# Refining a nanobody against a type III secretion chaperone

The target is a CesD/SycD/LcrH family type III secretion system chaperone: MSLNTEETMNLSDTFKQLRADLEALPSSKRLTFTDTEAIYSIAYNLVAQGHYEEGLRRFAILTLYRPTEAKYLAGLAVCNQMLGRYDFAIGNFAFAANIEPGKPEYLLNIAECEILKKDYVAARETLEAVIAFCKEKGGFDAIRERAEAMLAFVFKGVESAQC

The starting binder is a nanobody: QVQLQESGGGLVQAGGSLRLSCAASGNISSFFQMGWYRQAPGKEREFVAGIFIAGFINYADSVKGRFTISRDNAKNTVYLQMNSLKPEDTAVYYCAVRPLTPLLRDSSPRYWGQGTQVTVSS

This is the structural model for those sequences.
């Protein structure tokens, strides 16, 4: 059984062209770390102002150029989440979690997206994994408490959907 | 597209053990979640165990302490070691995955295997 593929071609076509343009540059003309951090500052401020489509474009460039920078992936995820593109946001946060595996916050962000798309079964599974991690490792009381509060909301959501 | 093949099911006496395997196409270290689910006759499918990205693991309360989920990246395989089996564990067991998607081609579908029957006799 496979899930239906969502149509995502608008952003994909833009990124294919941008990637091709970036790869055509000589290595001496590629963006430096200072350049990407300046773009990050602009993108961060756009998100703070609620300009999520504009922020999305900048974070997309940043993640293409620096694909292992977790904060760029997280910024891309937030933009996708705020634009209602929850499956994209989940993927972005998951990549960030793989880069920074000791941070349960990314899975908590994933659970929030799962709640927003009303996938309470997935949200429960994700939240219980976060809680188990926090109990095992210690030092994550605030994250654990947030996950537990979100889990309580998920139980109410499941009860409502089953009416 | 991801393809999953479960194996290792069968008939076992109560108190016995089985090890289920799920072979996945592609590199399993690139999945957000790999998990096991089960469905008994007349019941809804339920979560059993999951391995999440970055090594987060969770078990359903009914199997905690008896079942162990693990993976072998070299064989692209996830396992469910089931010990101290009970008749209540009788079900079709399904492997499921949620893959990590490419950065800009976000699609987070859950892919399911065909299932393997586990029957625990008393």
């Amino acid at each position: 059984m496979s899930l239906n593929t969502e149509e995502t071609m608008n952003l994909s076509d833009t990124f294919k062209q941008l990637r091709a343009d970036l790869e055509a540059l000589p290595s001496s003309k590629r963006l430096t770390f200072t350049d990407t951090e300046a773009i990050y500052s602009i993108a961060y401020n756009l998100v703070a102002q609620g300009h999520y489509e504009e922020g999305l474009r900048r974070f997309a460039i940043l993640t293409l150029y620096r694909p292992t920078e977790a904060k760029y992936l997280a910024g891309l995820a937030v933009c996708n989440q705020m634009l209602g593109r929850y499956d994209f946001a989940i993927g972005n946060f998951a990549f960030a979690a793989n880069i920074e595996p000791g941070k349960p916050e990314y899975l908590l962000n994933i659970a929030e997206c799962e709640i927003l798309k009303k996938d309470y079964v997935a949200a429960r599974e994700t939240l219980e994994a976060v809680i188990a991690f926090c109990k095992e490792k210690g030092g994550f009381d605030a994250i654990r408490e947030r996950a537990e509060a979100m889990l309580a909301f998920v139980f109410k959501g499941v009860e409502s959907a089953q009416c | 597209q991801v393809q999953l093949q479960e194996s290792g099911g069968g008939l076992v006496q109560a108190g016995g053990s089985l090890r289920l395997s799920c072979a996945a196409s592609g590199n399993i270290s690139s999945f957000f979640q790999m998990g096991w689910y089960r469905q008994a006759p007349g019941k809804e499918r339920e979560f059993v165990a999951g391995i999440f990205i970055a090594g987060f693991i969770n078990y359903a309360d009914s199997v905690k302490g008896r079942f162990t989920i693990s993976r072998d990246n070299a064989k692209n395989t996830v396992y469910l070691q089931m010990n101290s089996l009970k008749p209540e564990d009788t079900a079709v067991y399904y492997c499921a995955v949620r893959p990590l998607t490419p950065l800009l081609r976000d699609s987070s579908p859950r892919y399911w295997g065909q299932g393997t029957q586990v029957t625990v006799s008393s």

The site is a mostly helical face of the target, where hydrophobic residues such as Ala94, Phe95 and Ala129 lie near acidic Glu114 and Glu125 and a loop spanning Pro101 to Lys103. Numbering is sequential along each chain and follows no antibody scheme. All structures and outcomes here are predicted, not measured.

## Step 1: R105V

Binder Arg105, in CDR3, only grazes target Ser12 and Phe88. The R105V change seems to help predicted binding, and it is kept. Valine rests against target Leu11, suggesting that a compact hydrophobic group suits this spot better than a long, charged one.

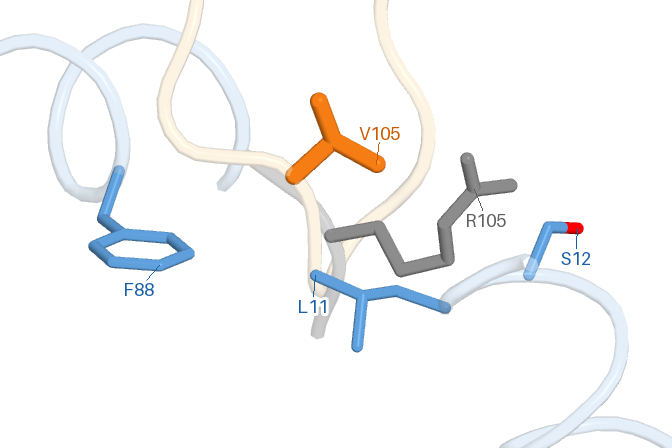
R105V near target Leu11, Ser12 and Phe88, with the old side chain gray, the new one orange and target residues blue. These views use one predicted model apiece and draw its polar contacts as dashes; the description keeps to bonds found in a majority of the models.

## Step 2: D106Y

Binder Asp106 lies against target Phe88, close to the like charge of Asp87. For predicted binding, D106Y is highly detrimental, so aspartate stays. The variant cannot be placed reliably on the target; perhaps the ring's bulk outweighs any relief of repulsion.

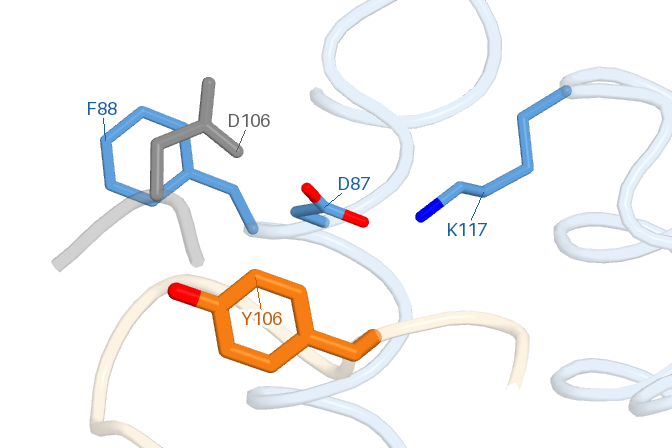
D106Y overlaid on the earlier pose, with target Asp87, Phe88 and Lys117.

## Step 3: A54G

In CDR2, Ala54 contacts target Pro101. Introduced into the binder, A54G improves the computed affinity and is carried forward. Glycine forms a backbone-to-backbone hydrogen bond with target Gly102, which binder Phe56 now also touches. Losing the methyl group probably lets the loops fit more closely.

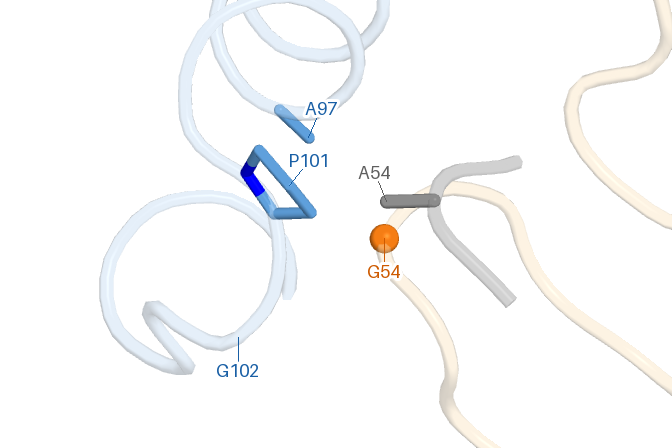
A54G with target Ala97, Pro101 and Gly102.

## Step 4: F52N

Binder Phe52 covers target Leu107, Glu125, Thr126 and Ala129. If we introduce F52N, we see much looser modelled binding, and phenylalanine remains. No dependable complex emerges, probably because a small polar amide cannot replace the ring's broad nonpolar surface.

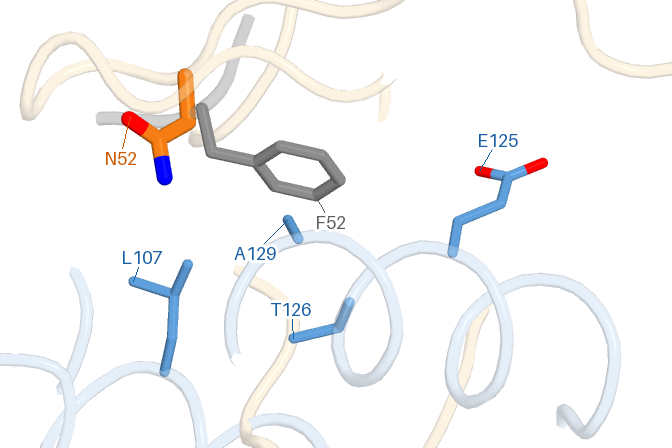
F52N overlaid on the earlier pose, with target Leu107, Glu125, Thr126 and Ala129.

## Step 5: S108R

Ser108 of CDR3 brushes target Ile90. Between the best design so far and the S108R variant, the better predicted binder is the former, by far. Arginine forms a salt bridge with target Asp119 and touches Val121, but the nanobody shifts. Despite gains elsewhere, binder Gln33 and Tyr37 lose their hydrogen bonds to target Glu125, a likely source of the penalty.

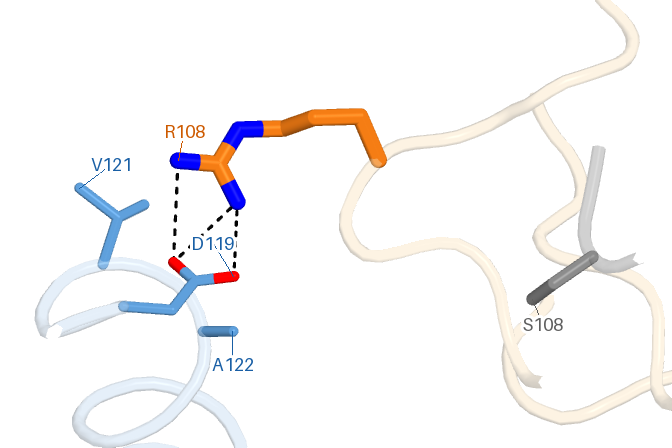
S108R with target Asp119, Val121 and Ala122, the old binder overlaid on the new pose.

## Step 6: P102V

Binder Pro102 makes marginal contact with target Phe95. The P102V change seems to hurt computed binding and is dropped. Valine touches Phe95 just as lightly, while binder Leu104 loses target Phe15. Proline's rigidity may help shape CDR3.

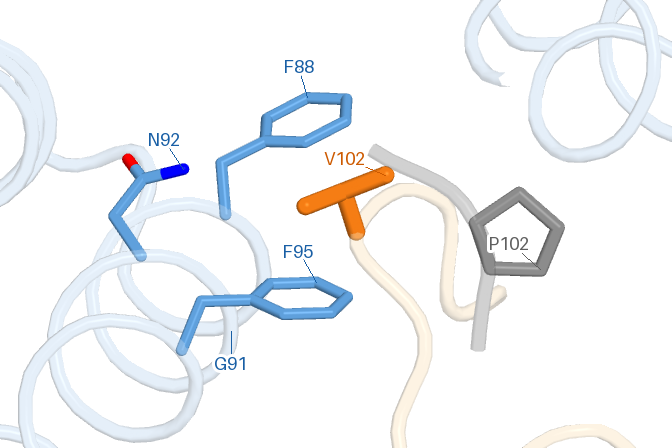
P102V with target Phe88, Gly91, Asn92 and Phe95, the old binder overlaid on the new pose.

## Step 7: R98Y

Arg98 of CDR3 forms a salt bridge with target Glu114. For binding to the target, R98Y is predicted to be severely detrimental, so arginine stays. The variant has no convincing placement, plausibly because neutral tyrosine cannot replace the charge pairing.

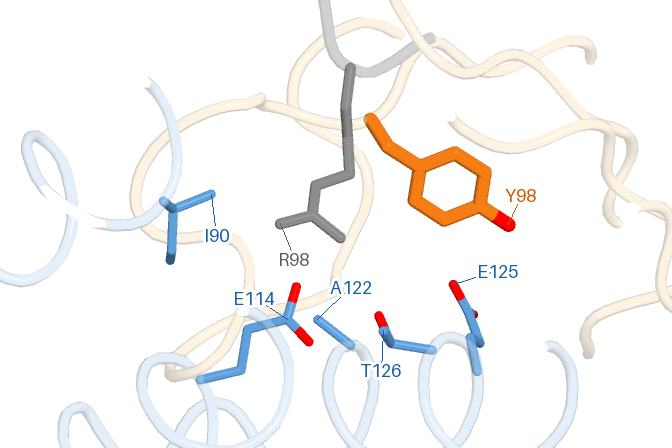
R98Y overlaid on the earlier pose, near target Ile90, Glu114 and Glu125.

## Step 8: L103I

Leu103 of CDR3 sits against target Leu73 and Phe95. Introduced into the binder, L103I compromises the expected affinity and is set aside. Isoleucine merely skims target Phe88, and binder Asp106 loses its packing there. Branching next to the backbone may disturb the loop.

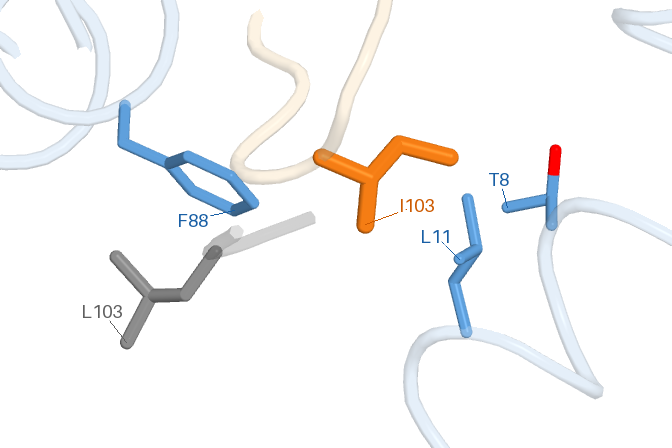
L103I with target Thr8, Leu11 and Phe88, the old binder overlaid on the new pose.

## Step 9: L100P

Binder Leu100 rests on target Ala94 and Phe95. If we introduce L100P, predicted binding becomes far looser, and leucine is retained. No reliable arrangement is found. Proline shortens the hydrophobic reach and restricts the backbone, either of which could unseat CDR3.

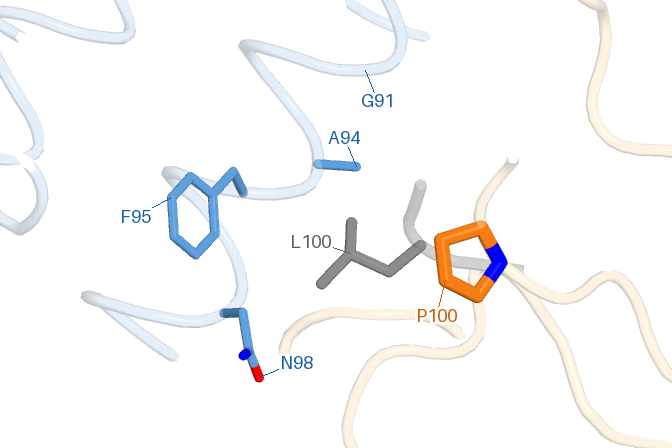
L100P with target Gly91, Ala94, Phe95 and Asn98.

## Step 10: L100W

The same leucine, over target Ala94 and Phe95, now becomes tryptophan. Of the best design so far and the L100W variant, the variant is the weaker predicted binder, so leucine stays. Tryptophan keeps both contacts, reaches target Asn98 and hydrogen-bonds to the Gly91 backbone, while binder Pro102 settles against target Phe95. However, framework Phe47 loses target Glu125, so accommodating the large ring may cost fit elsewhere.

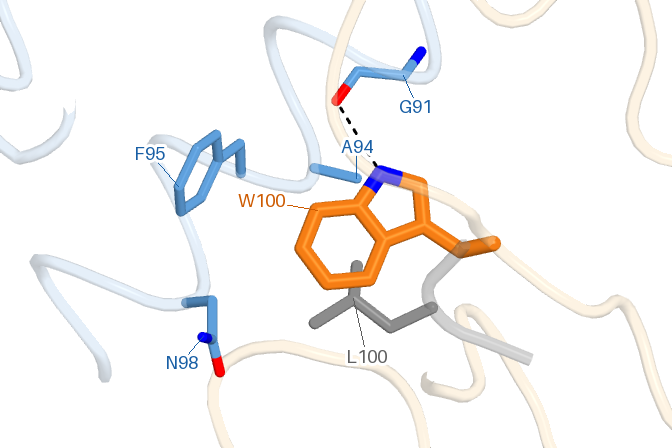
L100W with target Gly91, Ala94, Phe95 and Asn98.

## Step 11: L103H

Histidine replaces binder Leu103, the partner of target Leu73 and Phe95. The L103H change seems to do essentially nothing to predicted binding and is not adopted. Histidine only grazes Phe95, which suggests that leucine's packing is dispensable and that its loss alone does not explain the isoleucine result.

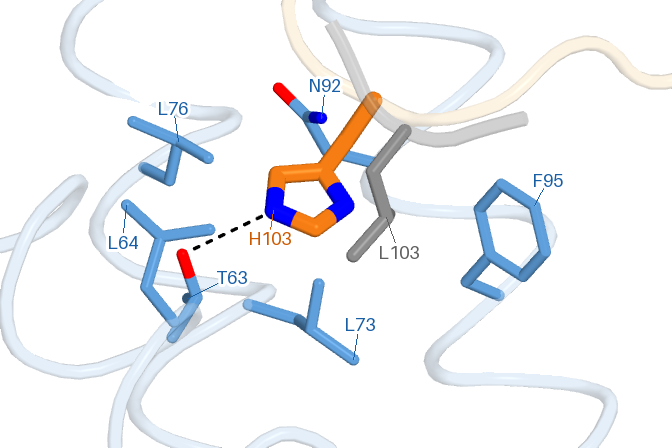
L103H near target Leu73, Leu76, Asn92 and Phe95.

## Step 12: I53R

Ile53 of CDR2 touches target Asn98. For modelled binding, I53R is strongly detrimental, and it is discarded. Arginine still contacts Asn98, but binder Gly54 loses its hydrogen bond, and binder Leu103 and Asp106 lose their packing on target Phe95 and Phe88. The long, charged side chain may hold the surfaces apart.

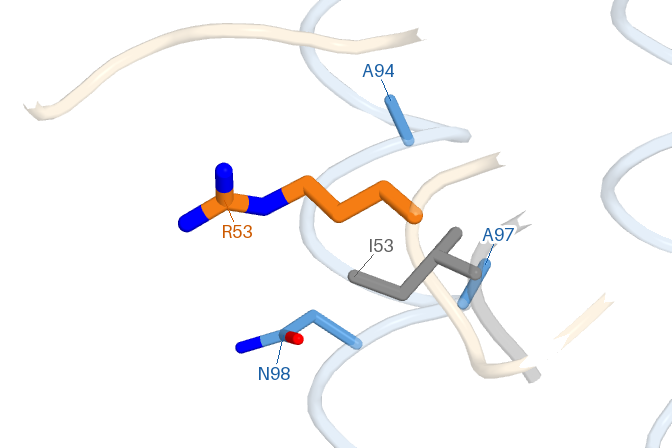
I53R with target Ala94, Ala97 and Asn98.

## Step 13: F32L

In CDR1, Phe32 presses on target Ala94 and Ile110. Introduced into the binder, F32L gives improved predicted affinity and is kept. Leucine makes only light contact with target Ile90, Ala94 and Ile110, so the contacts do not explain the gain.

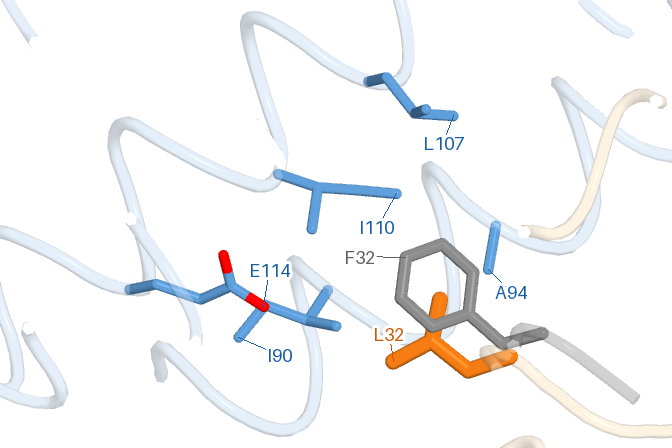
F32L near target Ile90, Ala94 and Ile110.

## Step 14: R110Y

Arg110 of CDR3 makes a salt bridge with target Glu125. If we introduce R110Y, we can expect looser binding, so arginine remains. Tyrosine hydrogen-bonds to the same glutamate, but a neutral hydroxyl probably complements it less well than a positive charge.

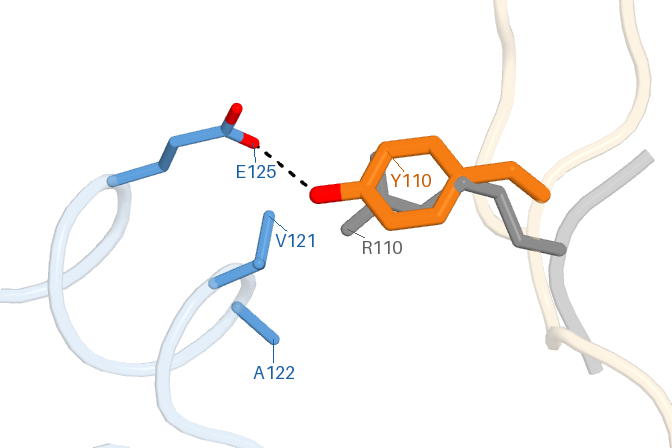
R110Y with target Val121, Ala122 and Glu125.

## Step 15: I53V

Binder Ile53 now contacts target Ala94 and Asn98. Of the best design so far and the I53V variant, the better predicted binder is the variant, which is adopted. Valine nestles against target Ala94 and Ala97. Binder Leu32 and Leu100 gain packing on target Ile90 and Gly91, respectively, although binder Phe52 loses target Leu107. A shorter side chain plausibly allows closer seating on the helix.

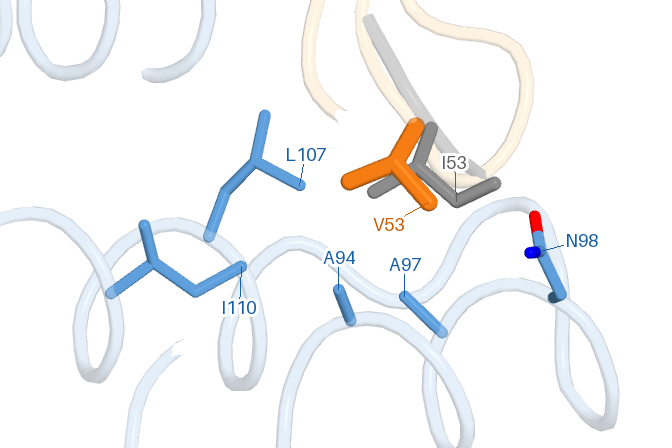
I53V near target Ala94, Ala97 and Asn98.

## What this target wants from a binder

The best design overall combines F32L, I53V, A54G and R105V: QVQLQESGGGLVQAGGSLRLSCAASGNISSFLQMGWYRQAPGKEREFVAGIFVGGFINYADSVKGRFTISRDNAKNTVYLQMNSLKPEDTAVYYCAVRPLTPLLVDSSPRYWGQGTQVTVSS

Its interface is confidently modelled, and it is predicted to bind far better than the starting nanobody.

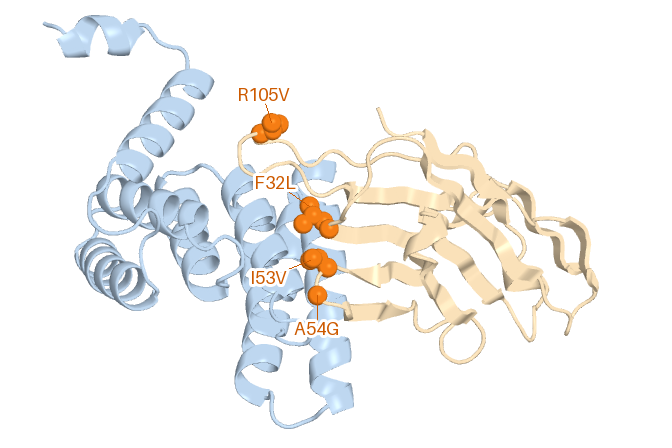
The final complex, with the target pale blue, the binder pale orange and the substituted side chains as orange spheres.

The predictions favor a binder that answers the target's acidic residues with positive charge and hydrogen bonds. Binder Arg98 pairs with target Glu114, while binder Arg110, Gln33 and Tyr37 converge on target Glu125. In CDR2, they favor aromatic Phe52 against the helical surface and glycine at 54 beside the target loop. Binder Phe56 also packs broadly there, though no substitution tests it.

Elsewhere, modest aliphatic side chains fare best: leucine at binder positions 32 and 100, and valine at 53 and 105. Pro102 and Asp106 are preferred to the replacements tried, while position 103 accepts histidine more readily than isoleucine.

The predictions disfavor arginine at binder position 53 or 108, asparagine at 52, proline or tryptophan at 100, and tyrosine in place of either salt-bridging arginine. New contacts appear to be a poor trade when they disturb the network around target Glu125.